# Antibody mutations at a helical surface of an MmcQ/YjbR family protein

The antibody Fv studied here covers a mostly helical surface of an MmcQ/YjbR family DNA-binding protein from Alphaproteobacteria. One helix, bearing acidic and aromatic side chains, forms the center of the site, flanked by loops and part of a second helix. All structures and changes in binding come from computation, not measurement.

Target sequence: MAVEIARVKALIATLPAVSSAPHFHRTAYRTPRKTFATLDEAGNDLNLMFDPDHRDFFCAQVPDAFSPVPGGWGRMGATRCDLAVVDEATLLSALTAAHRLAAPRTRRGPDRRA

Starting design: VH: QVQLQQPGTDLVKPGASVKLSCKASGYFDDLAFVHWVKQRPGQGLEWIGNINTLSGYVNQNEKFKNKATLTVDKSSSTAYMHLSSLTSEDSAVYYCAIVLLRGQYWGQGTTLTVSS VL: DIVMTQSQKFMSTSVGDRVSVTCKASQNVGYLFAWYQQKPGQSPKALIYSASRRYSGVPDRFTGSGSGTDFTLTISDVQSEDLTEYFCEQKYSLPNTFGGGTKLEIK

This is the structural model for those sequences.
């Protein structure tokens, strides 16, 4: 089951407070805090800015669709999603998770340690 | 935190089919996959497949493609495995396990006996 | 299918000892690897995910290490309840596959 680029964009549009900007041949999608996904329309893939736990979860549960990004980005959690393979509901779950990880955080007072 | 309930035993005849259930104590709405595992005495653990509890998407061991069918009913928080054309080789304990982001919980297993 | 080999089916140890259970994958599985404990008559219990990370509630004496093809579960300060069976699993490639198991026994 494949997800068309137009559907990927429509799914991202359901997420709150998202902005986009070109980044070389990819489009970067951001929350106010940071980038959560990059899309390669020509290459038909999506990179998700996961932490290592989410990377490992998606790669282990849906190994035909998700794989670590090569190199240091993958070691930090960045995960490739193959849009020719993934189903739309799984993709929405992955996008929602990445978006949540990138959401603004609430902090109280300066320098509070354990 | 998640408890999975499976029927303890089931006795069926060769050639029949059976639908094994795995009922979760919580919701299926989070990032969750239910896995099914077969264990025969002296043969260790064998992975049958998993199912995305939100979408119903199945990854399955090719060995079981014509034997097992995985489904999920979100409204009852229950995963199912349908086993068809049963033979004595299907006699085993069948576990379900739910895998969450940072948790993995197992049912107690259903002991299936296929006997004439 | 990726074959997971636990070369020792039985290992003898004593309470208080340090013991290491090994598992070898027939090809590189990276870090997508898990360890399980199974007591007689019970379902498996997940101990380690991602080769080295403990699930919540798993005692600190259980340590997973390795990557690629060679993996180790180390139990420091073995307790009597640890004298049971351990399985490895790769989650790198479909189908997931398990090792044949290693039973820890009292010396």
């Amino acid at each position: 089951m494949a997800v068309e680029i137009a559907r990927v964009k429509a799914l991202i549009a359901t997420l709150p407070a998202v902005s986009s900007a070109p980044h070389f041949h990819r489009t970067a999608y951001r929350t106010p805090r940071k980038t959560f996904a990059t899309l390669d329309e020509a290459g038909n893939d999506l990179n998700l800015m996961f932490d290592p736990d989410h990377r490992d979860f998606f790669c282990a549960q849906v190994p035909d669709a998700f794989s670590p990004v090569p190199g240091g980005w993958g070691r930090m959690g960045a995960t490739r999603c193959d849009l020719a393979v993934v189903d739309e509901a799984t993709l929405l779950s992955a996008l929602t998770a990445a978006h949540r990880l990138a959401a603004p955080r609430t902090r109280r007072g300066p320098d509070r340690r354990a | 935190q998640v408890q999975l309930q499976q029927p303890g035993t089931d006795l069926v005849k060769p050639g029949a089919s059976v639908k094994l259930s795995c009922k979760a104590s919580g919701y299926f709405d989070d990032l969750a996959f239910v896995h099914w595992v077969k264990q025969r005495p002296g043969q260790g653990l064998e992975w049958i497949g998993n199912i995305n509890t939100l979408s119903g998407y199945v990854n399955q061991n090719e060995k079981f493609k014509n034997k097992a069918t995985l489904t999920v009913d979100k409204s009852s928080s229950t995963a199912y495995m349908h086993l068809s054309s049963l033979t004595s080789e299907d006699s085993a304990v069948y576990y379900c396990a739910i895998v969450l982001l940072r948790g993995q919980y197992w049912g107690q297993g259903t002991t299936l006996t296929v006997s004439s | 299918d990726i074959v997971m080999t636990q070369s020792q089916k039985f290992m003898s140890t004593s309470v208080g000892d340090r013991v290491s259970v090994t598992c070898k994958a027939s090809q590189n599985v990276g870090y997508l690897f898990a360890w399980y404990q199974q007591k007689p008559g019970q379902s498996p219990k997940a101990l380690i995910y991602s080769a080295s990370r403990r699930y919540s509630g798993v005692p600190d004496r259980f340590t997973g290490s390795g990557s690629g093809t060679d993996f180790t579960l180390t139990i420091s300060d073995v307790q009597s309840e640890d004298l049971t069976e351990y399985f490895c699993e790769q989650k790198y490639s479909l189908p997931n596959t398990f090792g044949g198991g290693t039973k820890l026994e009292i010396k």

Positions are numbered sequentially along each chain, not by an antibody numbering scheme. Each step mutates the incumbent, the best design so far, and is compared with it.

## 1. Heavy-chain positions 33, 52 and 57

The heavy-chain mutations are F to W at position 33, N to F at 52 and Y to F at 57. Originally, F33 lies against target F57, Q61 and V62, N52 hydrogen-bonds to target T90, and Y57 touches target D87. Together, the mutations improve predicted affinity, and the variant becomes the incumbent.

W33 additionally reaches target F58, F52 rests on target T90 and S93, and heavy-chain F57 adds target M1, although heavy-chain L31 loses target S93. Broader nonpolar packing probably outweighs the lost hydrogen bond, but no mutation can be credited alone.

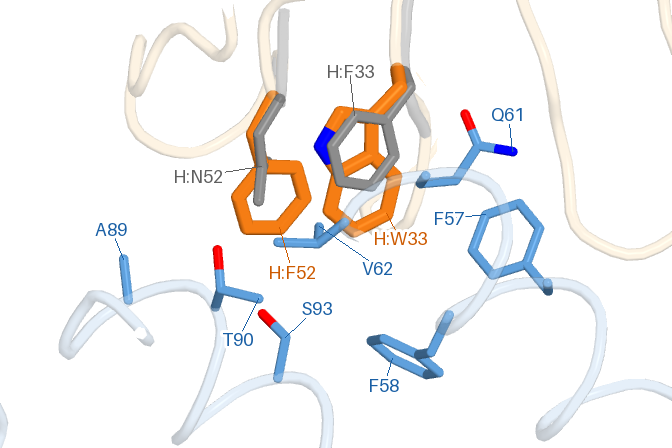
Heavy-chain F to W at 33 and N to F at 52 near target F57, F58, Q61 and T90, with old side chains gray, new ones orange and target residues blue. Here and below, any dashes link polar atoms that lie close in one sampled model; the text counts only contacts that most of the models share.

## 2. Light-chain positions 49 and 94

Light-chain Y49, a framework residue, grazes target D53, while L94 packs against target P63 and D64. With Y to L at position 49 and L to Y at 94, predicted binding goes down, and the incumbent stays.

L49 has no steady contact. Y94 keeps both neighbors and hydrogen-bonds to the backbone of target Q61, so an added hydrogen bond does not guarantee a gain.

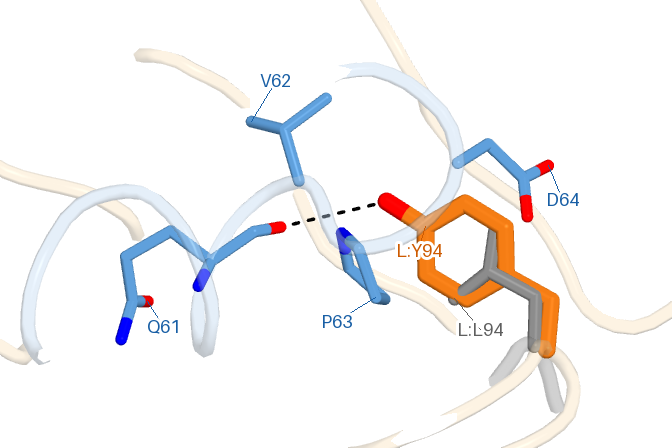
Light-chain L to Y at 94, beside target Q61, P63 and D64.

## 3. Heavy-chain positions 100 and 101

In CDR-H3, L100 brushes target F57, and L101 sits against target D53, H54 and F57. Given L to F at position 100 and L to Y at 101, the Fv ends up binding far worse in the prediction, and both mutations are dropped.

No reliable pose emerges. The aromatic rings may be too bulky this close to the helix.

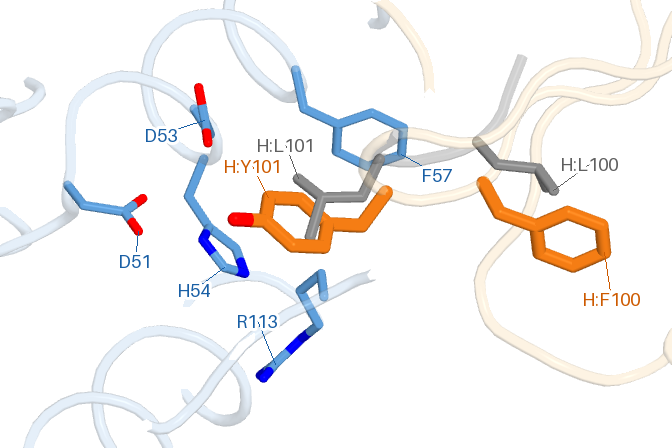
Heavy-chain L to F at 100 and L to Y at 101, near target D53, H54 and F57.

## 4. Light-chain positions 31 and 91

This step makes light-chain Y to N at position 31, which lacks steady contact, and K to H at 91, which touches target A60. The variant is predicted to bind worse and is discarded.

N31 skims target R55 and D56, and H91 retains A60, but heavy-chain W33 loses target F58. That indirect loss may contribute.

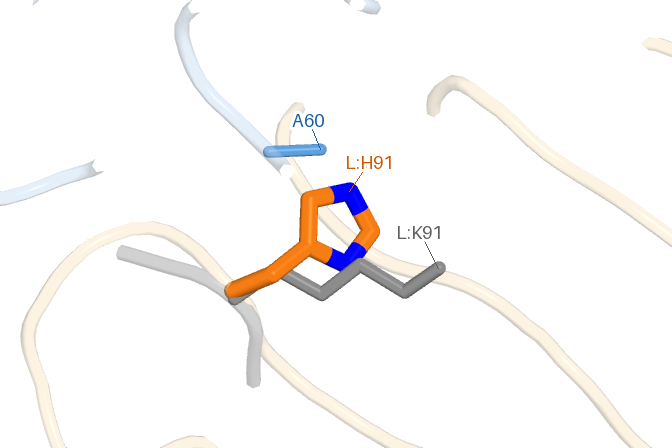
Light-chain K to H at 91, beside target A60.

## 5. Heavy-chain position 99, light-chain positions 32 and 94

Heavy-chain V99 contacts target F57 and Q61, light-chain L32 target C59, and light-chain L94 target P63 and D64. The mutations modeled are V to I at position 99, L to M at 32 and L to T at 94. They appear to impair predicted binding greatly and are not kept.

I99 retains only Q61, M32 stays on C59, and T94 trades its packing for a hydrogen bond to D64. Heavy-chain L31 and F52 also lose target F58 and T90, respectively, suggesting a generally looser fit.

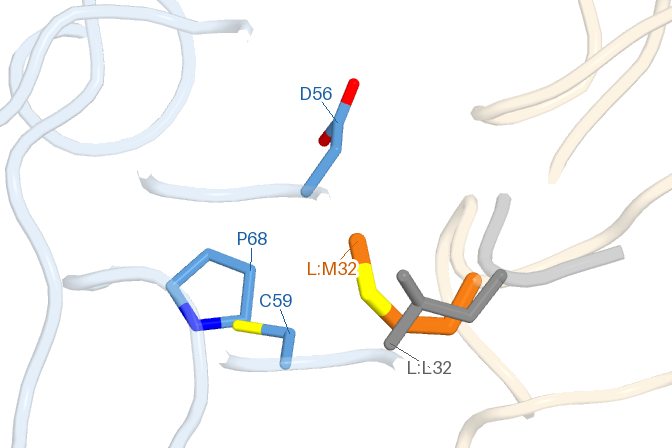
Light-chain L to M at 32, near target D56 and C59.

## 6. Light-chain positions 50 and 92

Light-chain S50 hydrogen-bonds to target D56, and Y92 lightly touches target P63. With S to R at position 50 and Y to M at 92, computed binding strength is far below that of the incumbent, which stands.

The complex cannot be modeled with confidence. Arginine complements aspartate in charge, but may not fit where serine does.

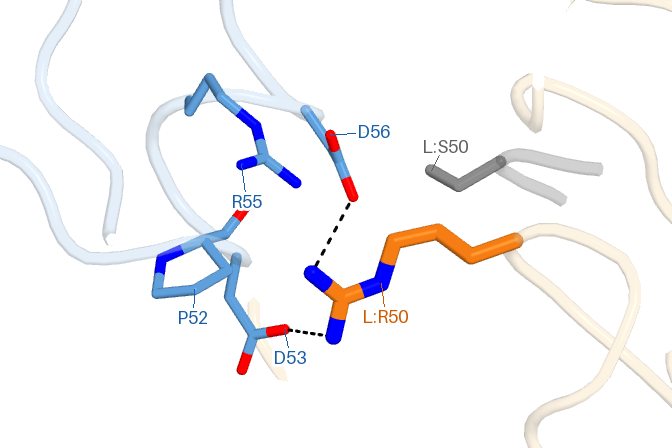
Light-chain S to R at 50, near target D53 and D56.

## 7. Heavy-chain position 54, light-chain positions 49 and 53

Heavy-chain L to M at position 54 accompanies light-chain Y to H at 49 and R to T at 53. Beforehand, L54 grazes target S93, Y49 grazes target D53, and R53 forms a salt bridge with that aspartate. The combination compromises predicted affinity and is set aside.

None of the new residues holds a steady contact. Light-chain Y31 gains packing and a hydrogen bond with target D56, but heavy-chain W33 and F52 lose target F58 and T90, respectively. Those losses and the missing salt bridge could each matter.

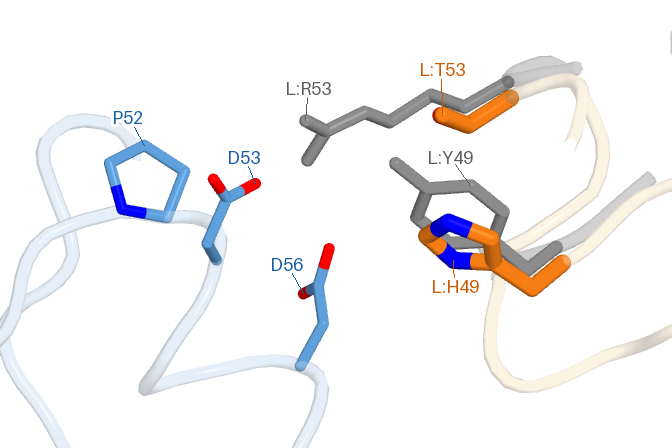
Light-chain R to T at 53 and Y to H at 49, near target D53 and D56.

## 8. Heavy-chain position 99

Heavy-chain V99 rests against target F57 and Q61. If V to T is made at position 99, predicted binding falls sharply, so valine stays.

No trustworthy pose results. Threonine resembles valine in shape, suggesting that its hydroxyl is poorly accommodated beside the target's aromatic ring.

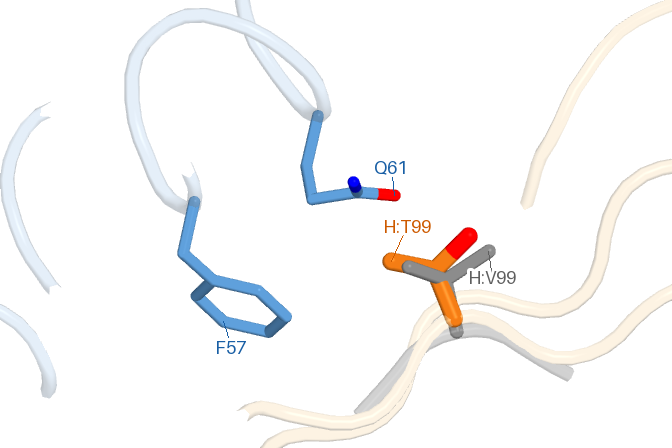
Heavy-chain V to T at 99, laid onto the earlier design's pose beside target F57 and Q61.

## 9. Heavy-chain positions 52 and 57

Heavy-chain F52 covers target T90 and S93, while heavy-chain F57 meets target M1 and D87. After F to L at position 52 and F to W at 57, the Fv is expected to bind far worse, and the incumbent remains.

L52 packs against target A89 instead, W57 hydrogen-bonds to D87 but leaves M1, and heavy-chain W33 loses target F58. Heavy-chain D30 and R102 gain salt bridges to target R100 and D53, respectively, which apparently cannot offset the disturbed packing.

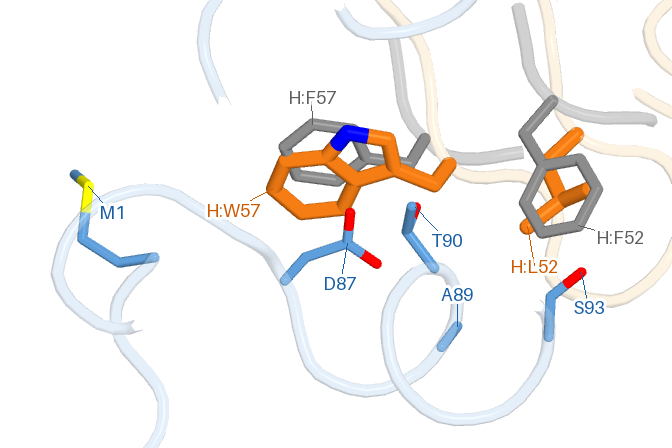
Heavy-chain F to L at 52 and F to W at 57, near target M1, D87, A89 and T90.

## 10. Light-chain positions 50 and 92

The light-chain mutations are S to G at position 50, the hydrogen-bond partner of target D56, and Y to I at 92, which brushes target P63. This variant binds worse in the model and is dropped.

I92 still brushes P63, whereas G50 has no steady contact. Removal of the serine hydroxyl is the likelier cause, though it is not tested alone.

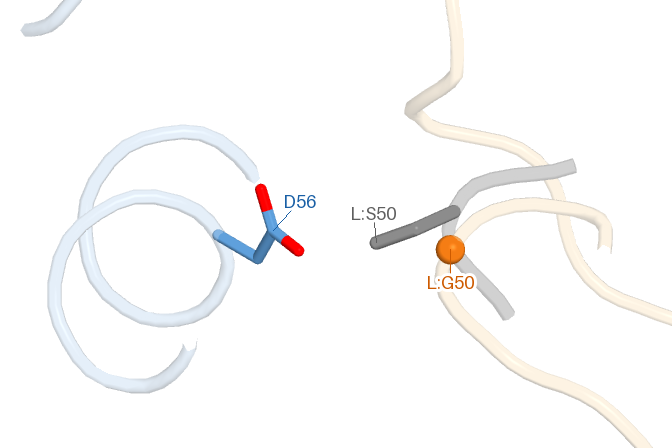
Light-chain S to G at 50, beside target D56.

## 11. Heavy-chain position 102, light-chain position 93

In the incumbent, heavy-chain R102 has no steady contact, and light-chain S93 just reaches target P63. Modeled together, R to Y at position 102 and S to L at 93 severely impair predicted binding, and neither is retained.

The contacts are essentially unchanged and do not explain the result. Losing positive charge near target D53 is one possibility.

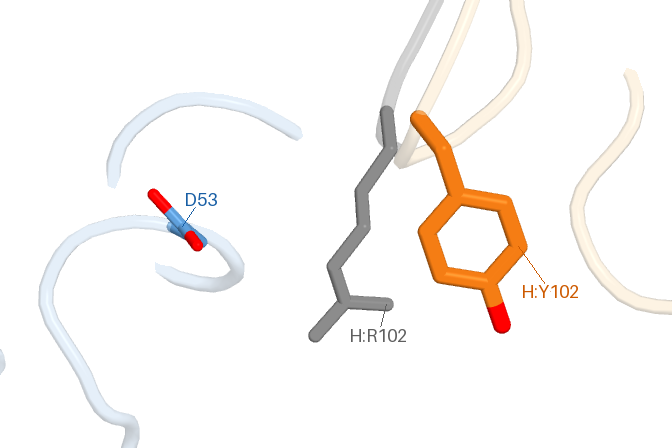
Heavy-chain R to Y at 102, near target D53.

## 12. Heavy-chain position 101

Heavy-chain L101 packs against target D53, H54 and F57. For L to R at position 101, predicted binding strength is much lower than for the incumbent, so leucine stays.

The pose becomes uncertain. Despite the nearby aspartate, this position seems to need compact nonpolar packing, a reading consistent with the tyrosine in step 3.

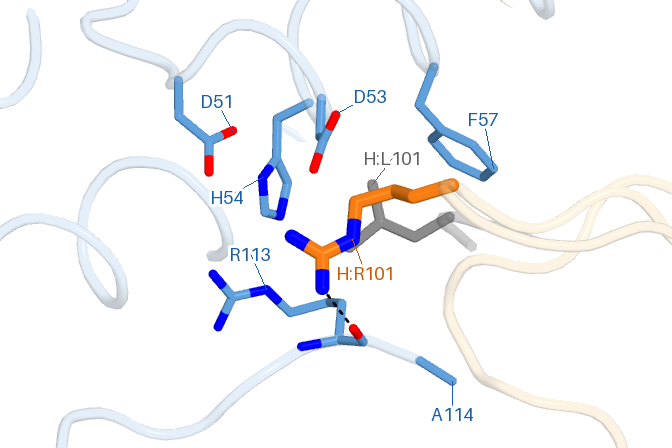
Heavy-chain L to R at 101, near target D53, H54 and F57.

## 13. Heavy-chain positions 35 and 100

Heavy-chain H35 hydrogen-bonds to target Q61, and L100 grazes target F57. Introducing H to L at position 35 and L to M at 100 reduces predicted affinity, leaving the incumbent in place.

M100 still grazes F57, but L35 makes no steady contact and heavy-chain W33 loses target F58. Depriving the glutamine of a polar partner is a plausible cost.

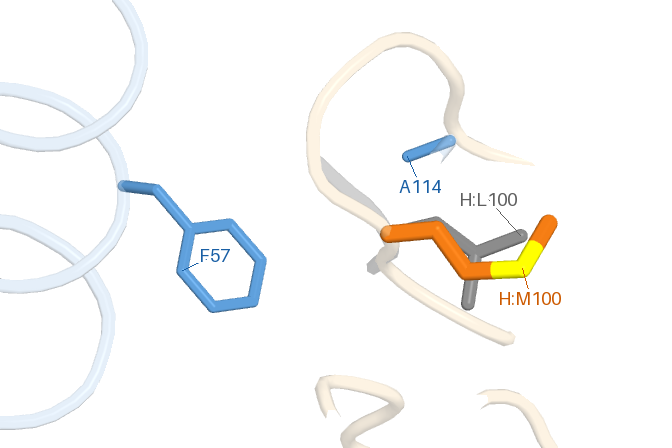
Heavy-chain L to M at 100, beside target F57.

## 14. Heavy-chain position 99

Heavy-chain V99 lies against target F57 and Q61. With V to A at position 99, predicted binding goes up, and this variant becomes the incumbent.

A99 touches both residues only lightly, so added contact is not the explanation. Valine, isoleucine and threonine all branch near the backbone, and the smaller alanine may relieve crowding while remaining nonpolar.

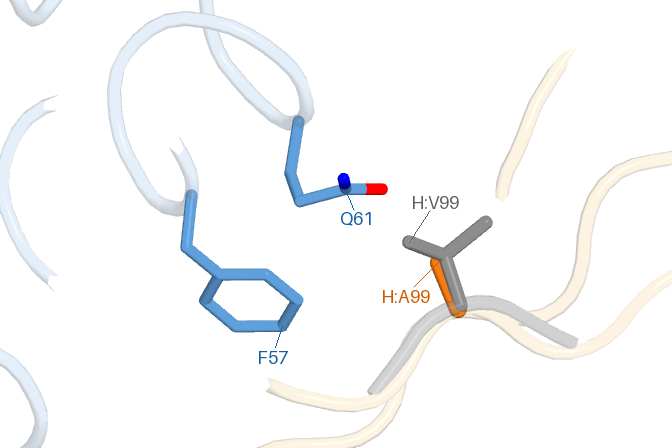
Heavy-chain V to A at 99, beside target F57 and Q61.

## 15. Heavy-chain position 52, light-chain position 53

Heavy-chain F52 contacts target T90 and S93, and light-chain R53 pairs with target D53. With F to M at position 52 and R to L at 53, the Fv is predicted to bind about as well as before, and the incumbent is kept.

M52 packs against target A89 and T90, while L53 has no steady contact. The salt bridge may be dispensable, or methionine may compensate for its loss.

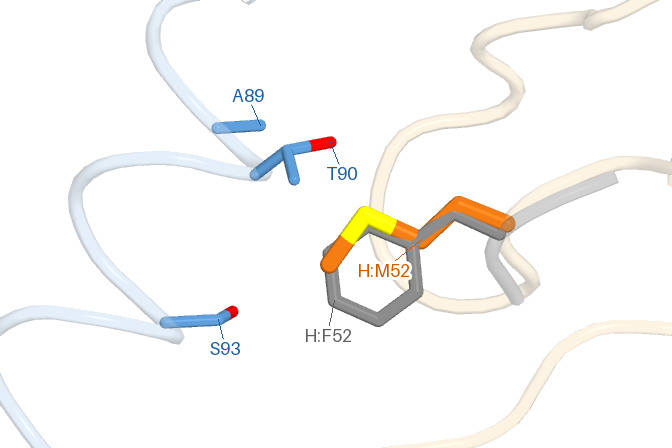
Heavy-chain F to M at 52, near target A89, T90 and S93.

## 16. Heavy-chain position 99, light-chain position 32

Heavy-chain A to V at position 99 accompanies light-chain L to K at 32. Beforehand, A99 skims target F57 and Q61, and L32 rests on target C59. The variant is predicted to bind far worse and is discarded.

No dependable pose is found. Since the step 1 design adopts one with valine, the lysine is implicated, perhaps because it places charge against the cysteine.

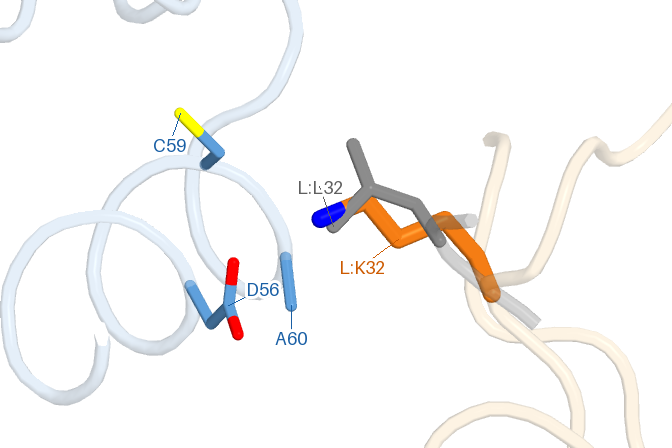
Light-chain L to K at 32, near target D56, C59 and A60.

## 17. Light-chain positions 31 and 49

Neither light-chain Y31 nor Y49 steadily contacts the target in the incumbent. The mutations modeled are Y to N at position 31 and Y to R at 49. They appear to enhance predicted binding and are carried forward.

R49 forms a salt bridge with target D53, N31 skims target R55 and D56, and heavy-chain R102 gains packing against D53. The salt bridge is a plausible driver, since leucine and histidine at 49 make no such contact, but neither mutation is isolated.

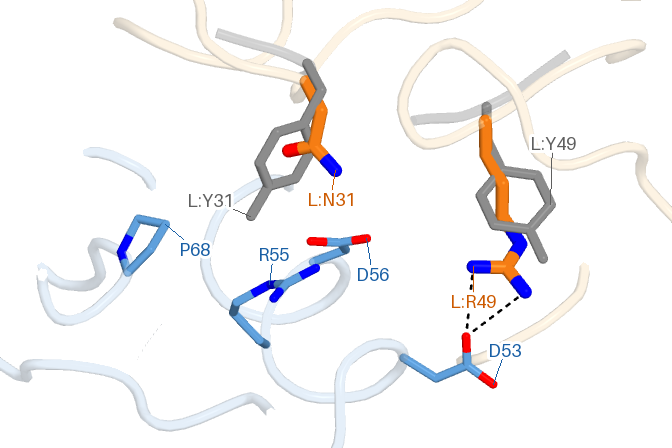
Light-chain Y to N at 31 and Y to R at 49, near target D53, R55 and D56.

## The resulting design

The best design combines steps 1, 14 and 17: heavy-chain W33, F52, F57 and A99 with light-chain N31 and R49. Its interface is confidently modeled, and its predicted binding is far better than that of the starting design.

Final design: VH: QVQLQQPGTDLVKPGASVKLSCKASGYFDDLAWVHWVKQRPGQGLEWIGNIFTLSGFVNQNEKFKNKATLTVDKSSSTAYMHLSSLTSEDSAVYYCAIALLRGQYWGQGTTLTVSS VL: DIVMTQSQKFMSTSVGDRVSVTCKASQNVGNLFAWYQQKPGQSPKALIRSASRRYSGVPDRFTGSGSGTDFTLTISDVQSEDLTEYFCEQKYSLPNTFGGGTKLEIK

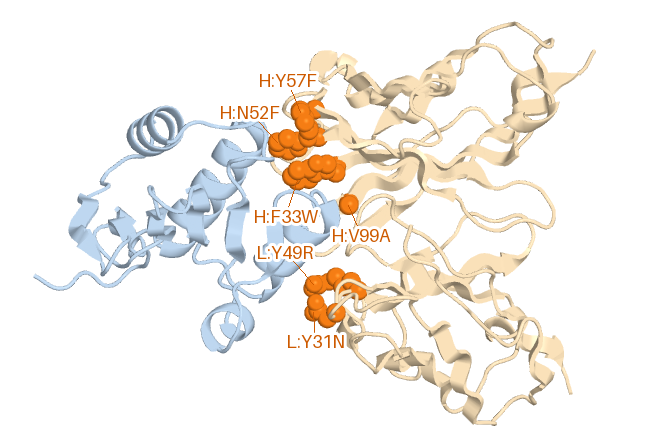
The final complex, with the target pale blue, the binder pale orange and side chains that differ from the start as orange spheres.

## What the target wants

The predictions favor nonpolar packing along the central helix: heavy-chain W33 over target F57, F58, Q61 and V62, heavy-chain L101 against target H54 and F57, and a small residue at heavy-chain 99. Light-chain L32, K91 and L94 extend coverage to target C59, A60 and P63. At the flank, heavy-chain F52 covers target T90 and S93, with methionine a possible alternative, and heavy-chain F57 covers target M1 and D87.

The favored polar partners are heavy-chain H35 and N50 for the side chain and backbone of target Q61, and light-chain S50 for target D56. Arginines at light-chain 49 and 53 and heavy-chain 102 surround target D53, though not all may be needed.

The predictions argue against threonine at heavy-chain 99, arginine at heavy-chain 101 and lysine at light-chain 32. Less certainly, they disfavor aromatics at heavy-chain 100 and 101, replacing light-chain S50, and trading established packing for extra hydrogen bonds or salt bridges.